# Side-chain choices for a minibinder against an Asgard DUF3368 protein

This site asks a binder to cover hydrocarbon and satisfy polar groups at the same time. On the target, a DUF3368 domain-containing protein from the Asgard group, leucine, isoleucine and phenylalanine lie among charged side chains and hydroxyl-bearing loops, which need new partners if their water is displaced.

Target sequence: MIGIINASPLIYLGKIGALSLLLKLFSECYTTLIVKKEVLSNDNAPEFSVLKECFSNWLSLKEPTNQQLVNRLKELHIHSGEASVIALAKELQDESDEIIMIVDDFAAREIARTLDLKVTGTIGVLIKSLLLKFITIERCKNFLHVLIENTPFRISSTLYSKILKEIEKINNK

The starting minibinder has 63 residues and meets the target mainly through an N-terminal loop and two helices.

Starting sequence: MSKDPRSEWDYGSDTLEEFEMLVEEAKENGDPDYEELLKKLERYREVMKQQDEFIKEQAGINQ

Co-folded model of the target and the binder:
């Protein structure tokens, strides 16, 4: 299982102290140079040092070769980091069947689905980690609480209620 | 079946309707983040407006 991770999940998993879950979920983790530059652009961010460590250890760089696709995605108003990750994931999908994109932006996720790419986000990483028993329900609730209450990450109250119900169902199995 | 066999991983994202409700509630409640949330919704709608042309381009490439 290969994970292709965009900037937003790296930043928010970094802010809540959950980056190591990516290493448990995926045998290989890739991102692009433009995403690396984005997530390391503020050396005062609390997640800066942990992100820098990830790039030195298990988070590898890989670049899309299909620059026409990257440029076309940018013409559709997909941000440069997202366009690079989508194009990379599409290229690797042709070589492997087990690619998961980790991206939070609504538009980027929809375009990825249009390209038949498997997609999840920051919350998906937390829920999948609970499903696979890499974290307890109490740790999962704590990560969600920190993400929603202590970071700029935004979801609807309807979605938050659905997530809390789903993680209780998982635990009662 | 249904809608998206990729959805096995696809947790924790608002639907368009849920995000529209979030923006509407922010407006009604005078939420200081309303303008930022509205901008995200408007960008999403702009991307979706161009999506049909993008799909046709990708279908043509695969022929």
């Amino acid at each position: 299982m290969i994970g292709i991770i965009n900037a937003s999940p790296l930043i928010y998993l970094g802010k809540i102290g959950a980056l190591s879950l990516l290493l448990k979920l995926f045998s290989e983790c890739y991102t692009t140079l433009i995403v690396k530059k984005e997530v390391l652009s503020n050396d005062n961010a609390p997640e800066f040092s942990v992100l820098k460590e990830c790039f030195s250890n298990w988070l590898s760089l890989k670049e899309p070769t299909n620059q026409q696709l990257v440029n076309r995605l940018k013409e559709l108003h997909i941000h440069s980091g997202e366009a690079s990750v989508i194009a990379l994931a599409k290229e690797l999908q042709d070589e492997s069947d087990e690619i998961i994109m980790i991206v939070d932006d609504f538009a980027a996720r929809e375009i990825a689905r249009t390209l038949d790419l498997k997609v999840t986000g920051t919350i998906g990483v937390l829920i999948k980690s609970l499903l696979l028993k890499f974290i307890t329900i109490e740790r999962c609730k704590n990560f969600l609480h920190v993400l929603i209450e202590n970071t700029p990450f935004r979801i609807s109250s309807t979605l938050y209620s659905k997530i809390l119900k789903e993680i209780e169902k998982i635990n009662n199995k | 079946m249904s809608k998206d066999p990729r959805s096995e991983w696809d947790y924790g994202s608002d639907t368009l309707e849920e995000f529209e409700m979030l923006v509407e509630e922010a407006k009604e409640n005078g939420d200081p983040d309303y303008e930022e949330l509205l901008k995200k919704l408007e960008r999403y709608r702009e991307v979706m407006k161009q999506q049909d042309e993008f799909i046709k381009e990708q279908a043509g490439i695969n022929q």

All structures and outcomes here are computed, not measured, and real binding may differ.

## Step 1: M21E

Against the target, the M21E variant is predicted to perform far better than the starting design. Met21, in the binder's first helix, has no lasting target contact, whereas glutamate hydrogen-bonds to target Thr158. Binder Glu25 also gains hydrogen bonds to target Ser157. Carboxylates suit the hydroxyls and free backbone amides at the start of a helix, which plausibly explains the gain. This variant becomes the current lead.

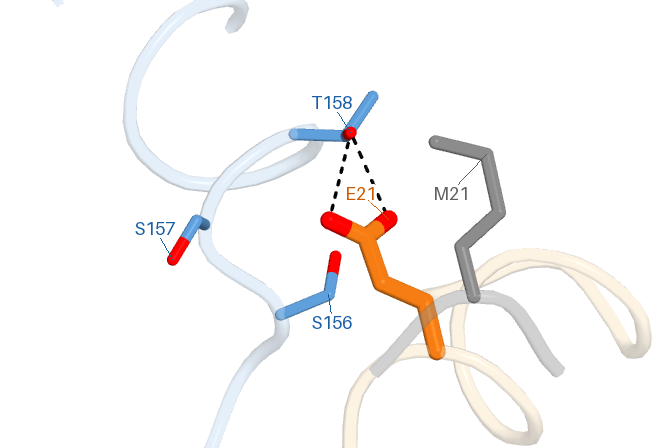
M21E beside target Ser156, Ser157 and Thr158, with the old side chain gray, the new one orange and target residues blue. The close-ups each come from a single predicted structure, whose polar contacts are dashed; the description keeps to bonds found in a majority of the models.

## Step 2: E57R

By the model's reckoning, E57R gives a much weaker binder than the current lead. Glu57, in the binder's second helix, forms a salt bridge with target Arg72. The replacement puts a positive charge beside that arginine, probably turning attraction into repulsion. Glu57 stays.

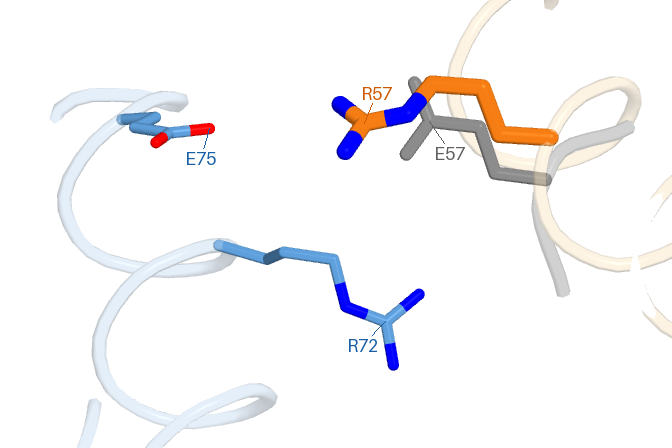
E57R with target Arg72 and Glu75.

## Step 3: E25V

With E25V in place, predicted binding falls below that of the current lead. From the binder's first helix, Glu25 hydrogen-bonds to both the backbone and side chain of target Ser157. Valine's side chain can do neither and finds no stable contact. Binder Glu21 picks up a bond to Ser157, apparently too little to compensate, and Glu25 is kept.

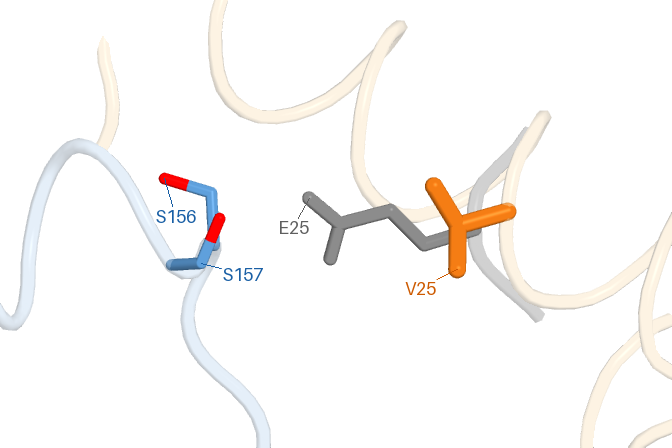
E25V with target Ser156 and Ser157.

## Step 4: W9L

Once W9L is in the sequence, affinity is expected to be far lower. Trp9, in the binder's N-terminal loop, nestles against target Met1, Leu25, Phe26, Ile100, Thr120 and Lys128, and its backbone hydrogen-bonds to Thr120. Leucine holds none of these contacts, and the binder shifts on the target. The broad indole ring seems to anchor the loop in a way a smaller hydrophobe cannot, so Trp9 remains.

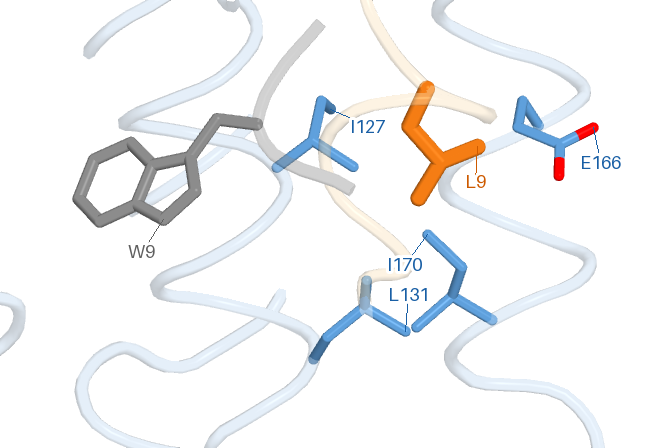
W9L, with the old binder laid onto the new pose, and target Ile127, Leu131, Glu166 and Ile170.

## Step 5: D14H/L22W

The D14H/L22W pair leaves modelled affinity diminished versus the current lead. In the binder's loop, His14 keeps aspartate's hydrogen bonds to target Ser156 and its contact with Leu159, adding Ile155. In the first helix, Trp22 touches target Arg154, Ile155 and Ser156, as leucine does. However, binder Glu21 loses its bond to target Thr158, and binder Glu25 its bond to the backbone of target Ser157. Added bulk at either position may disturb that network. Neither replacement is kept.

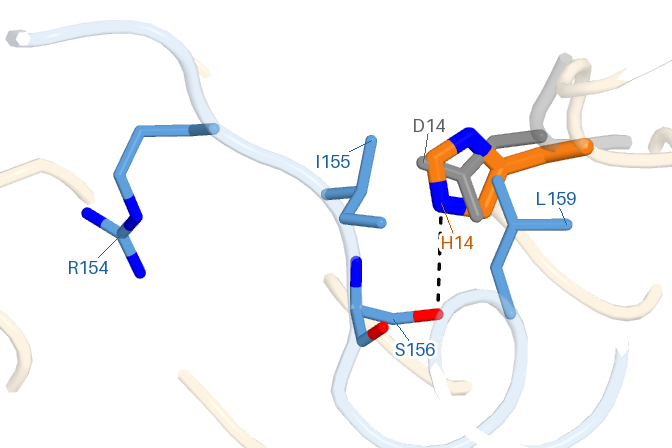
D14H with target Arg154, Ile155, Ser156 and Leu159.

## Step 6: S7A/E21A

S7A/E21A is predicted to leave the binder holding the target less tightly. Binder loop position 7 goes from no regular contact to grazing target Lys128. Ala21 gives up the hydrogen bond to target Thr158, and binder Glu25 lets go of target Ser157. This undoes the contacts gained in step 1, making E21A the likelier cause, although it is not tested alone. The current lead stands.

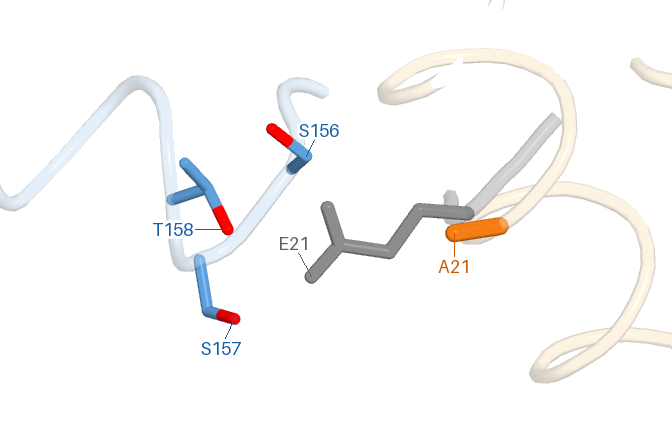
E21A with target Ser156, Ser157 and Thr158.

## Step 7: S13R/Q50L

The S13R/Q50L variant is computed to perform about on par with the current lead. In the binder's loop, Arg13 still lies against target Arg109 but trades serine's hydrogen bond for a close like charge. In the second helix, Leu50 rests on target Leu76, as glutamine does. Binder Arg6 gains contacts with target Lys128 and Leu132, which may offset the repulsion, though the contacts do not settle this. The pair is not adopted.

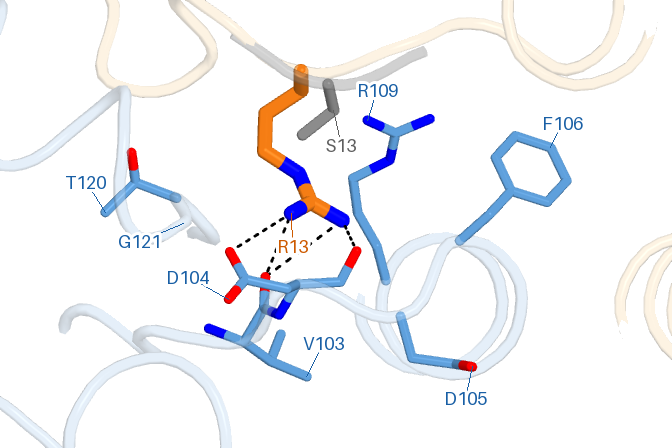
S13R with target Asp104, Asp105, Phe106, Arg109 and Thr120.

## Step 8: D14S/E18Y

The model rates D14S/E18Y about as good a binder as the current lead. Ser14 loses the hydrogen bonds to target Ser156 and only brushes Phe106 and Leu159. In the binder's first helix, Tyr18 exchanges glutamate's salt bridge with target Lys162 for ring contact across Thr158, Leu159 and Lys162. The wider packing may repay the lost polar bonds. The current lead is unchanged.

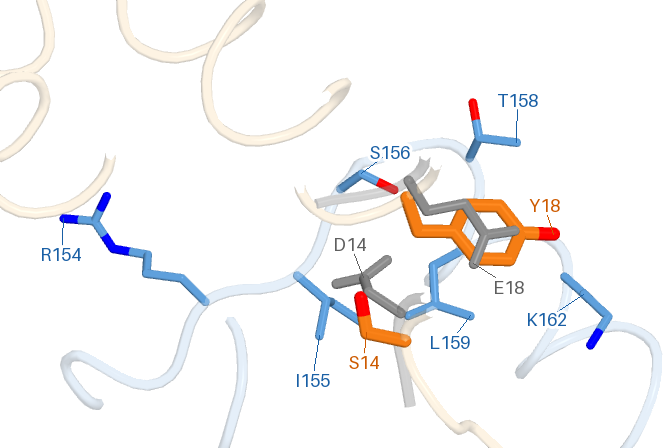
E18Y and D14S with target Ser156, Thr158, Leu159 and Lys162.

## Step 9: S13Q

With S13Q in place, modelled binding falls. Glutamine preserves serine's hydrogen bond and packing with target Arg109 and also reaches Phe106, so its own contacts do not explain the result. The cost may lie elsewhere: binder Leu16 leaves target Phe106, while binder Glu25 and Arg43 lose hydrogen bonds to the target backbone. Ser13 stays.

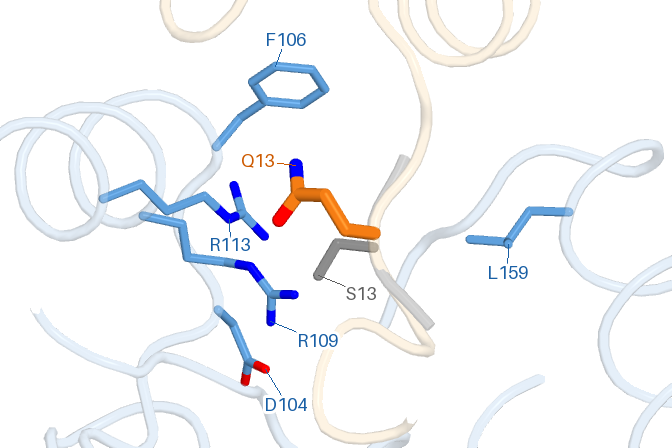
S13Q with target Phe106, Arg109 and Arg113.

## Step 10: R43G/Q50M

Once R43G/Q50M enters the second helix, predicted affinity is lower. Binder Arg43 forms a salt bridge with target Asp105 and hydrogen-bonds to His79 and the backbone of His77. Glycine loses all of this and may also loosen the helix. Met50 keeps glutamine's contact with target Leu76, so suspicion falls mainly on R43G. Both replacements are set aside.

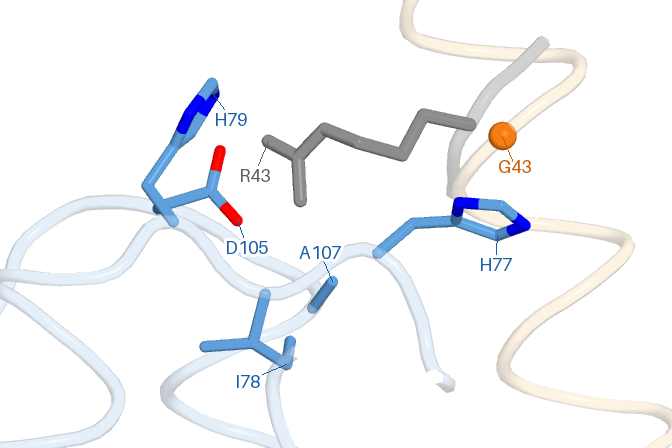
R43G with target His77, Ile78, His79 and Asp105.

## Step 11: D14Y/Q51S

For D14Y/Q51S, computed affinity is greatly diminished versus the current lead. Tyr14 lies against target Phe106 and Leu159 but lacks aspartate's bonds to Ser156. In the binder's second helix, Gln51 hydrogen-bonds to target Thr114, whereas the shorter serine scarcely reaches Thr114 or Ile111. Step 8 tolerates losing the Ser156 bonds, which points to tyrosine's bulk or the missing glutamine without separating them. Neither replacement is carried forward.

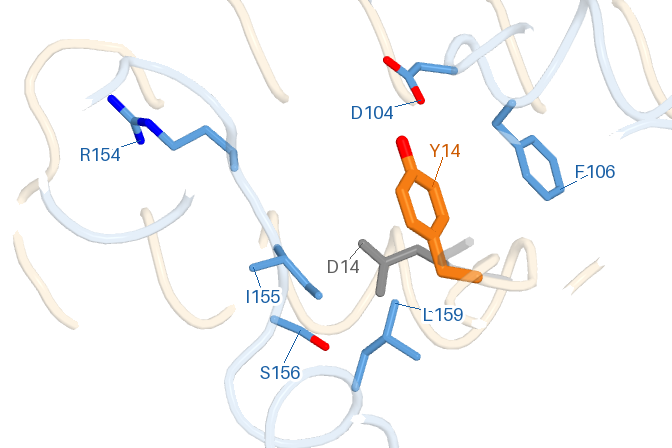
D14Y with target Phe106, Ser156 and Leu159.

## Step 12: R43N

R43N probably loosens the binder's grip, according to the prediction. Asparagine retains the hydrogen bond to the backbone of target His77 but loses the contacts with His79 and the salt bridge to Asp105. Read alongside step 10, this single replacement suggests that the position needs arginine's reach and charge. Arg43 remains.

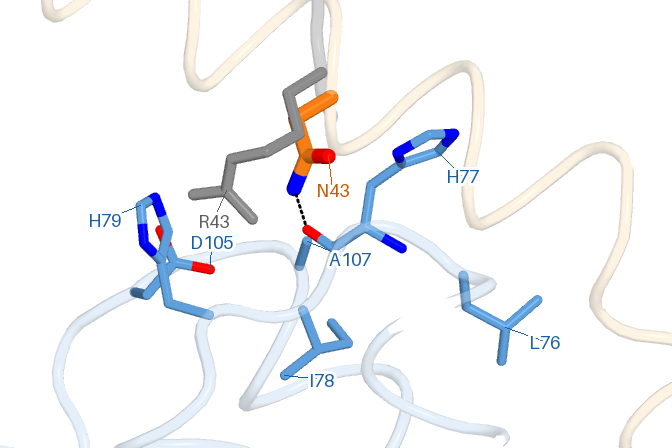
R43N with target His77, His79 and Asp105.

## Step 13: D4Y/Y11L

Against the target, D4Y/Y11L is predicted to perform better than the current lead. Both positions lie in the binder's N-terminal loop. Asp4 has no settled partner, while Tyr4 leans on target Arg113. Tyr11 touches target Ile127 and Glu166; Leu11 keeps Ile127 and adds a backbone-to-backbone hydrogen bond with target Gly124. The new ring contact, a closer seating of the loop, or both could account for the gain. The pair joins M21E in the current lead.

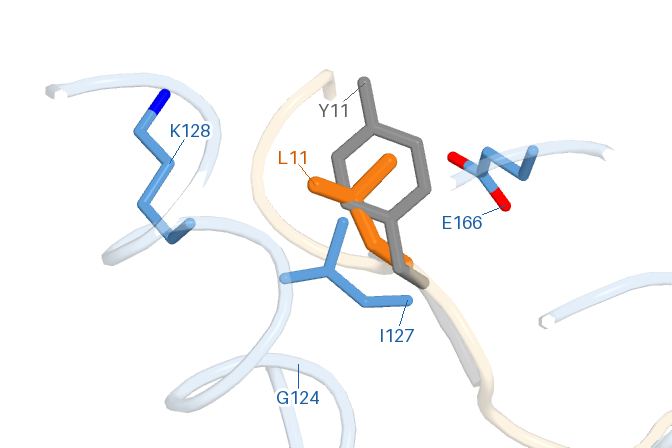
Y11L with target Gly124, Ile127, Lys128 and Glu166.

## Step 14: G12Y/Y44K

By the model's estimate, G12Y/Y44K is a weaker binder than the current lead. In the binder's loop, Gly12 sits lightly against target Ile123, Ile127, Leu159 and Ile163, while tyrosine engages only Ile163. In the second helix, Tyr44 covers target Asp105, Phe106 and Ala107 and hydrogen-bonds to Asp105; lysine keeps only Phe106. The binder also moves, perhaps through crowding at position 12 or loss of the ring at 44. The pair is dropped.

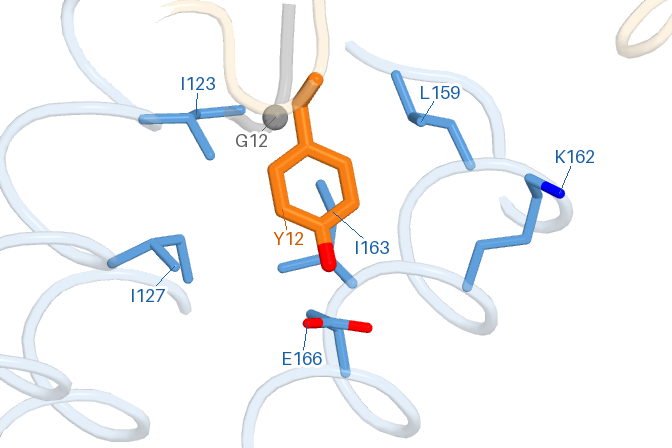
G12Y with target Ile123, Ile127, Leu159 and Ile163.

## Step 15: D31K/V47Y

With D31K/V47Y in place, predicted binding rises. Position 31, in the loop between the binder's helices, only skims target Arg154 before and after. In the second helix, Val47 touches target Ala107 and Ile111, whereas tyrosine spans Leu76, Glu110 and Ile111 and hydrogen-bonds to Thr114. A ring tipped with a hydroxyl suits this mixed surface, making V47Y the more plausible contributor, though an effect of the charge reversal is not excluded. Both enter the current lead.

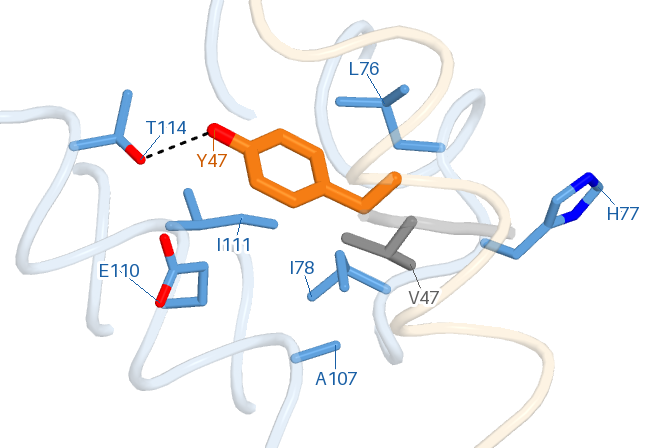
V47Y with target Leu76, Ala107, Glu110, Ile111 and Thr114.

## Step 16: L16F/Q51L

Once L16F/Q51L is in the sequence, expected affinity is far lower. Position 16, in the binder's first helix, contacts target Phe106 as either leucine or phenylalanine. Binder Gln51 now hydrogen-bonds to target Glu110 and Thr114, and leucine merely rests against Thr114. The lost bonds are a credible cause, but so is a poor fit of the larger ring at 16. Neither replacement is kept.

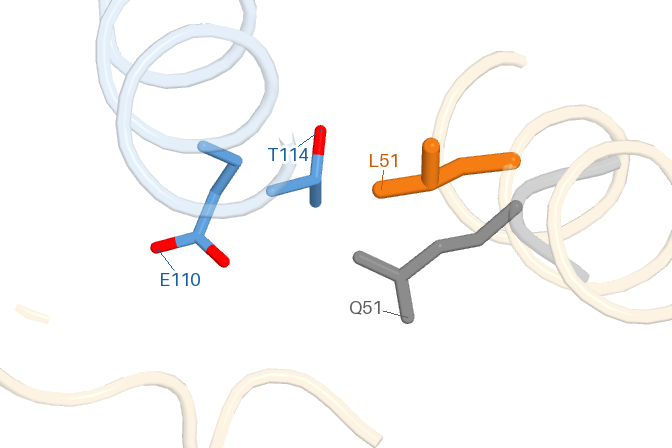
Q51L with target Glu110 and Thr114.

## Step 17: L16W

For L16W, predicted affinity is sharply diminished versus the current lead. Binder Leu16 sits against target Phe106, but with tryptophan the model cannot place the binder reliably, so no new contacts can be read. Limited room at this position would fit both this result and step 16, although that is only an inference. Leu16 stays.

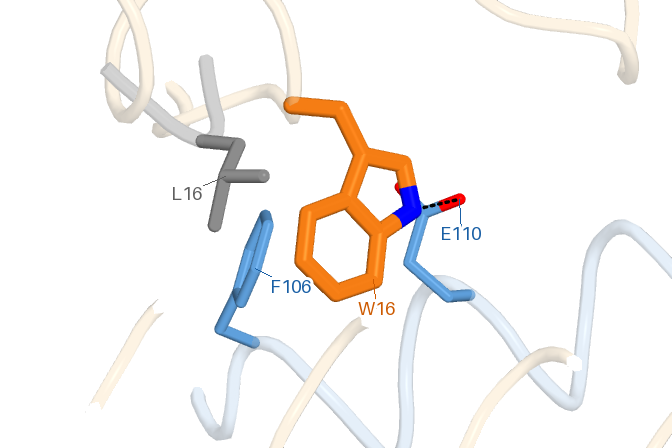
L16W with target Phe106 and Glu110.

## The design with D4Y/Y11L/M21E/D31K/V47Y

The best design overall is the one from step 15. It ranks far above the start in the predictions, and its interface is modelled with confidence.

Final sequence: MSKYPRSEWDLGSDTLEEFEELVEEAKENGKPDYEELLKKLERYREYMKQQDEFIKEQAGINQ

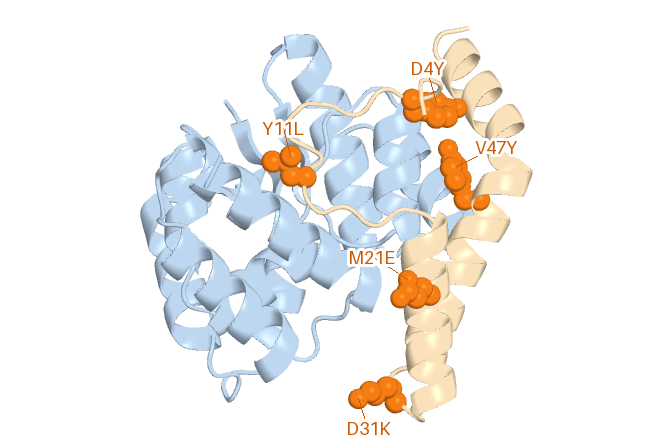
The final complex, with the target pale blue, the binder pale orange and side chains that differ from the start as orange spheres.

## What this target wants from a binder

In the binder's N-terminal loop, the predictions favor tryptophan at 9, filling the patch around target Phe26 and Ile100. Tyr4 and Leu11 are favored as a pair.

In the first helix, they favor glutamates at 21 and 25 to accept hydrogen bonds from target Thr158 and Ser157, and a medium-sized hydrophobe, leucine, at 16 against target Phe106.

In the second helix, they favor complementary charges, with Arg43 facing target Asp105 and Glu57 facing target Arg72. Between these, binder Tyr44, Tyr47 and Gln51 supply packing and hydrogen bonds, though the evidence for each comes from paired replacements. Binder Phe54 occupies a leucine-rich patch but is never varied.

The predictions argue against shrinking binder Trp9, putting tryptophan at 16, shortening Arg43, making 21 or 25 nonpolar, or placing a positive charge at 57. Positions 13, 14, 18 and 50 tolerate certain paired replacements without predicted gain, while both variants with a ring at 14 fare worse. Extra contact at one position is therefore worth checking against the hydrogen bonds it may displace nearby.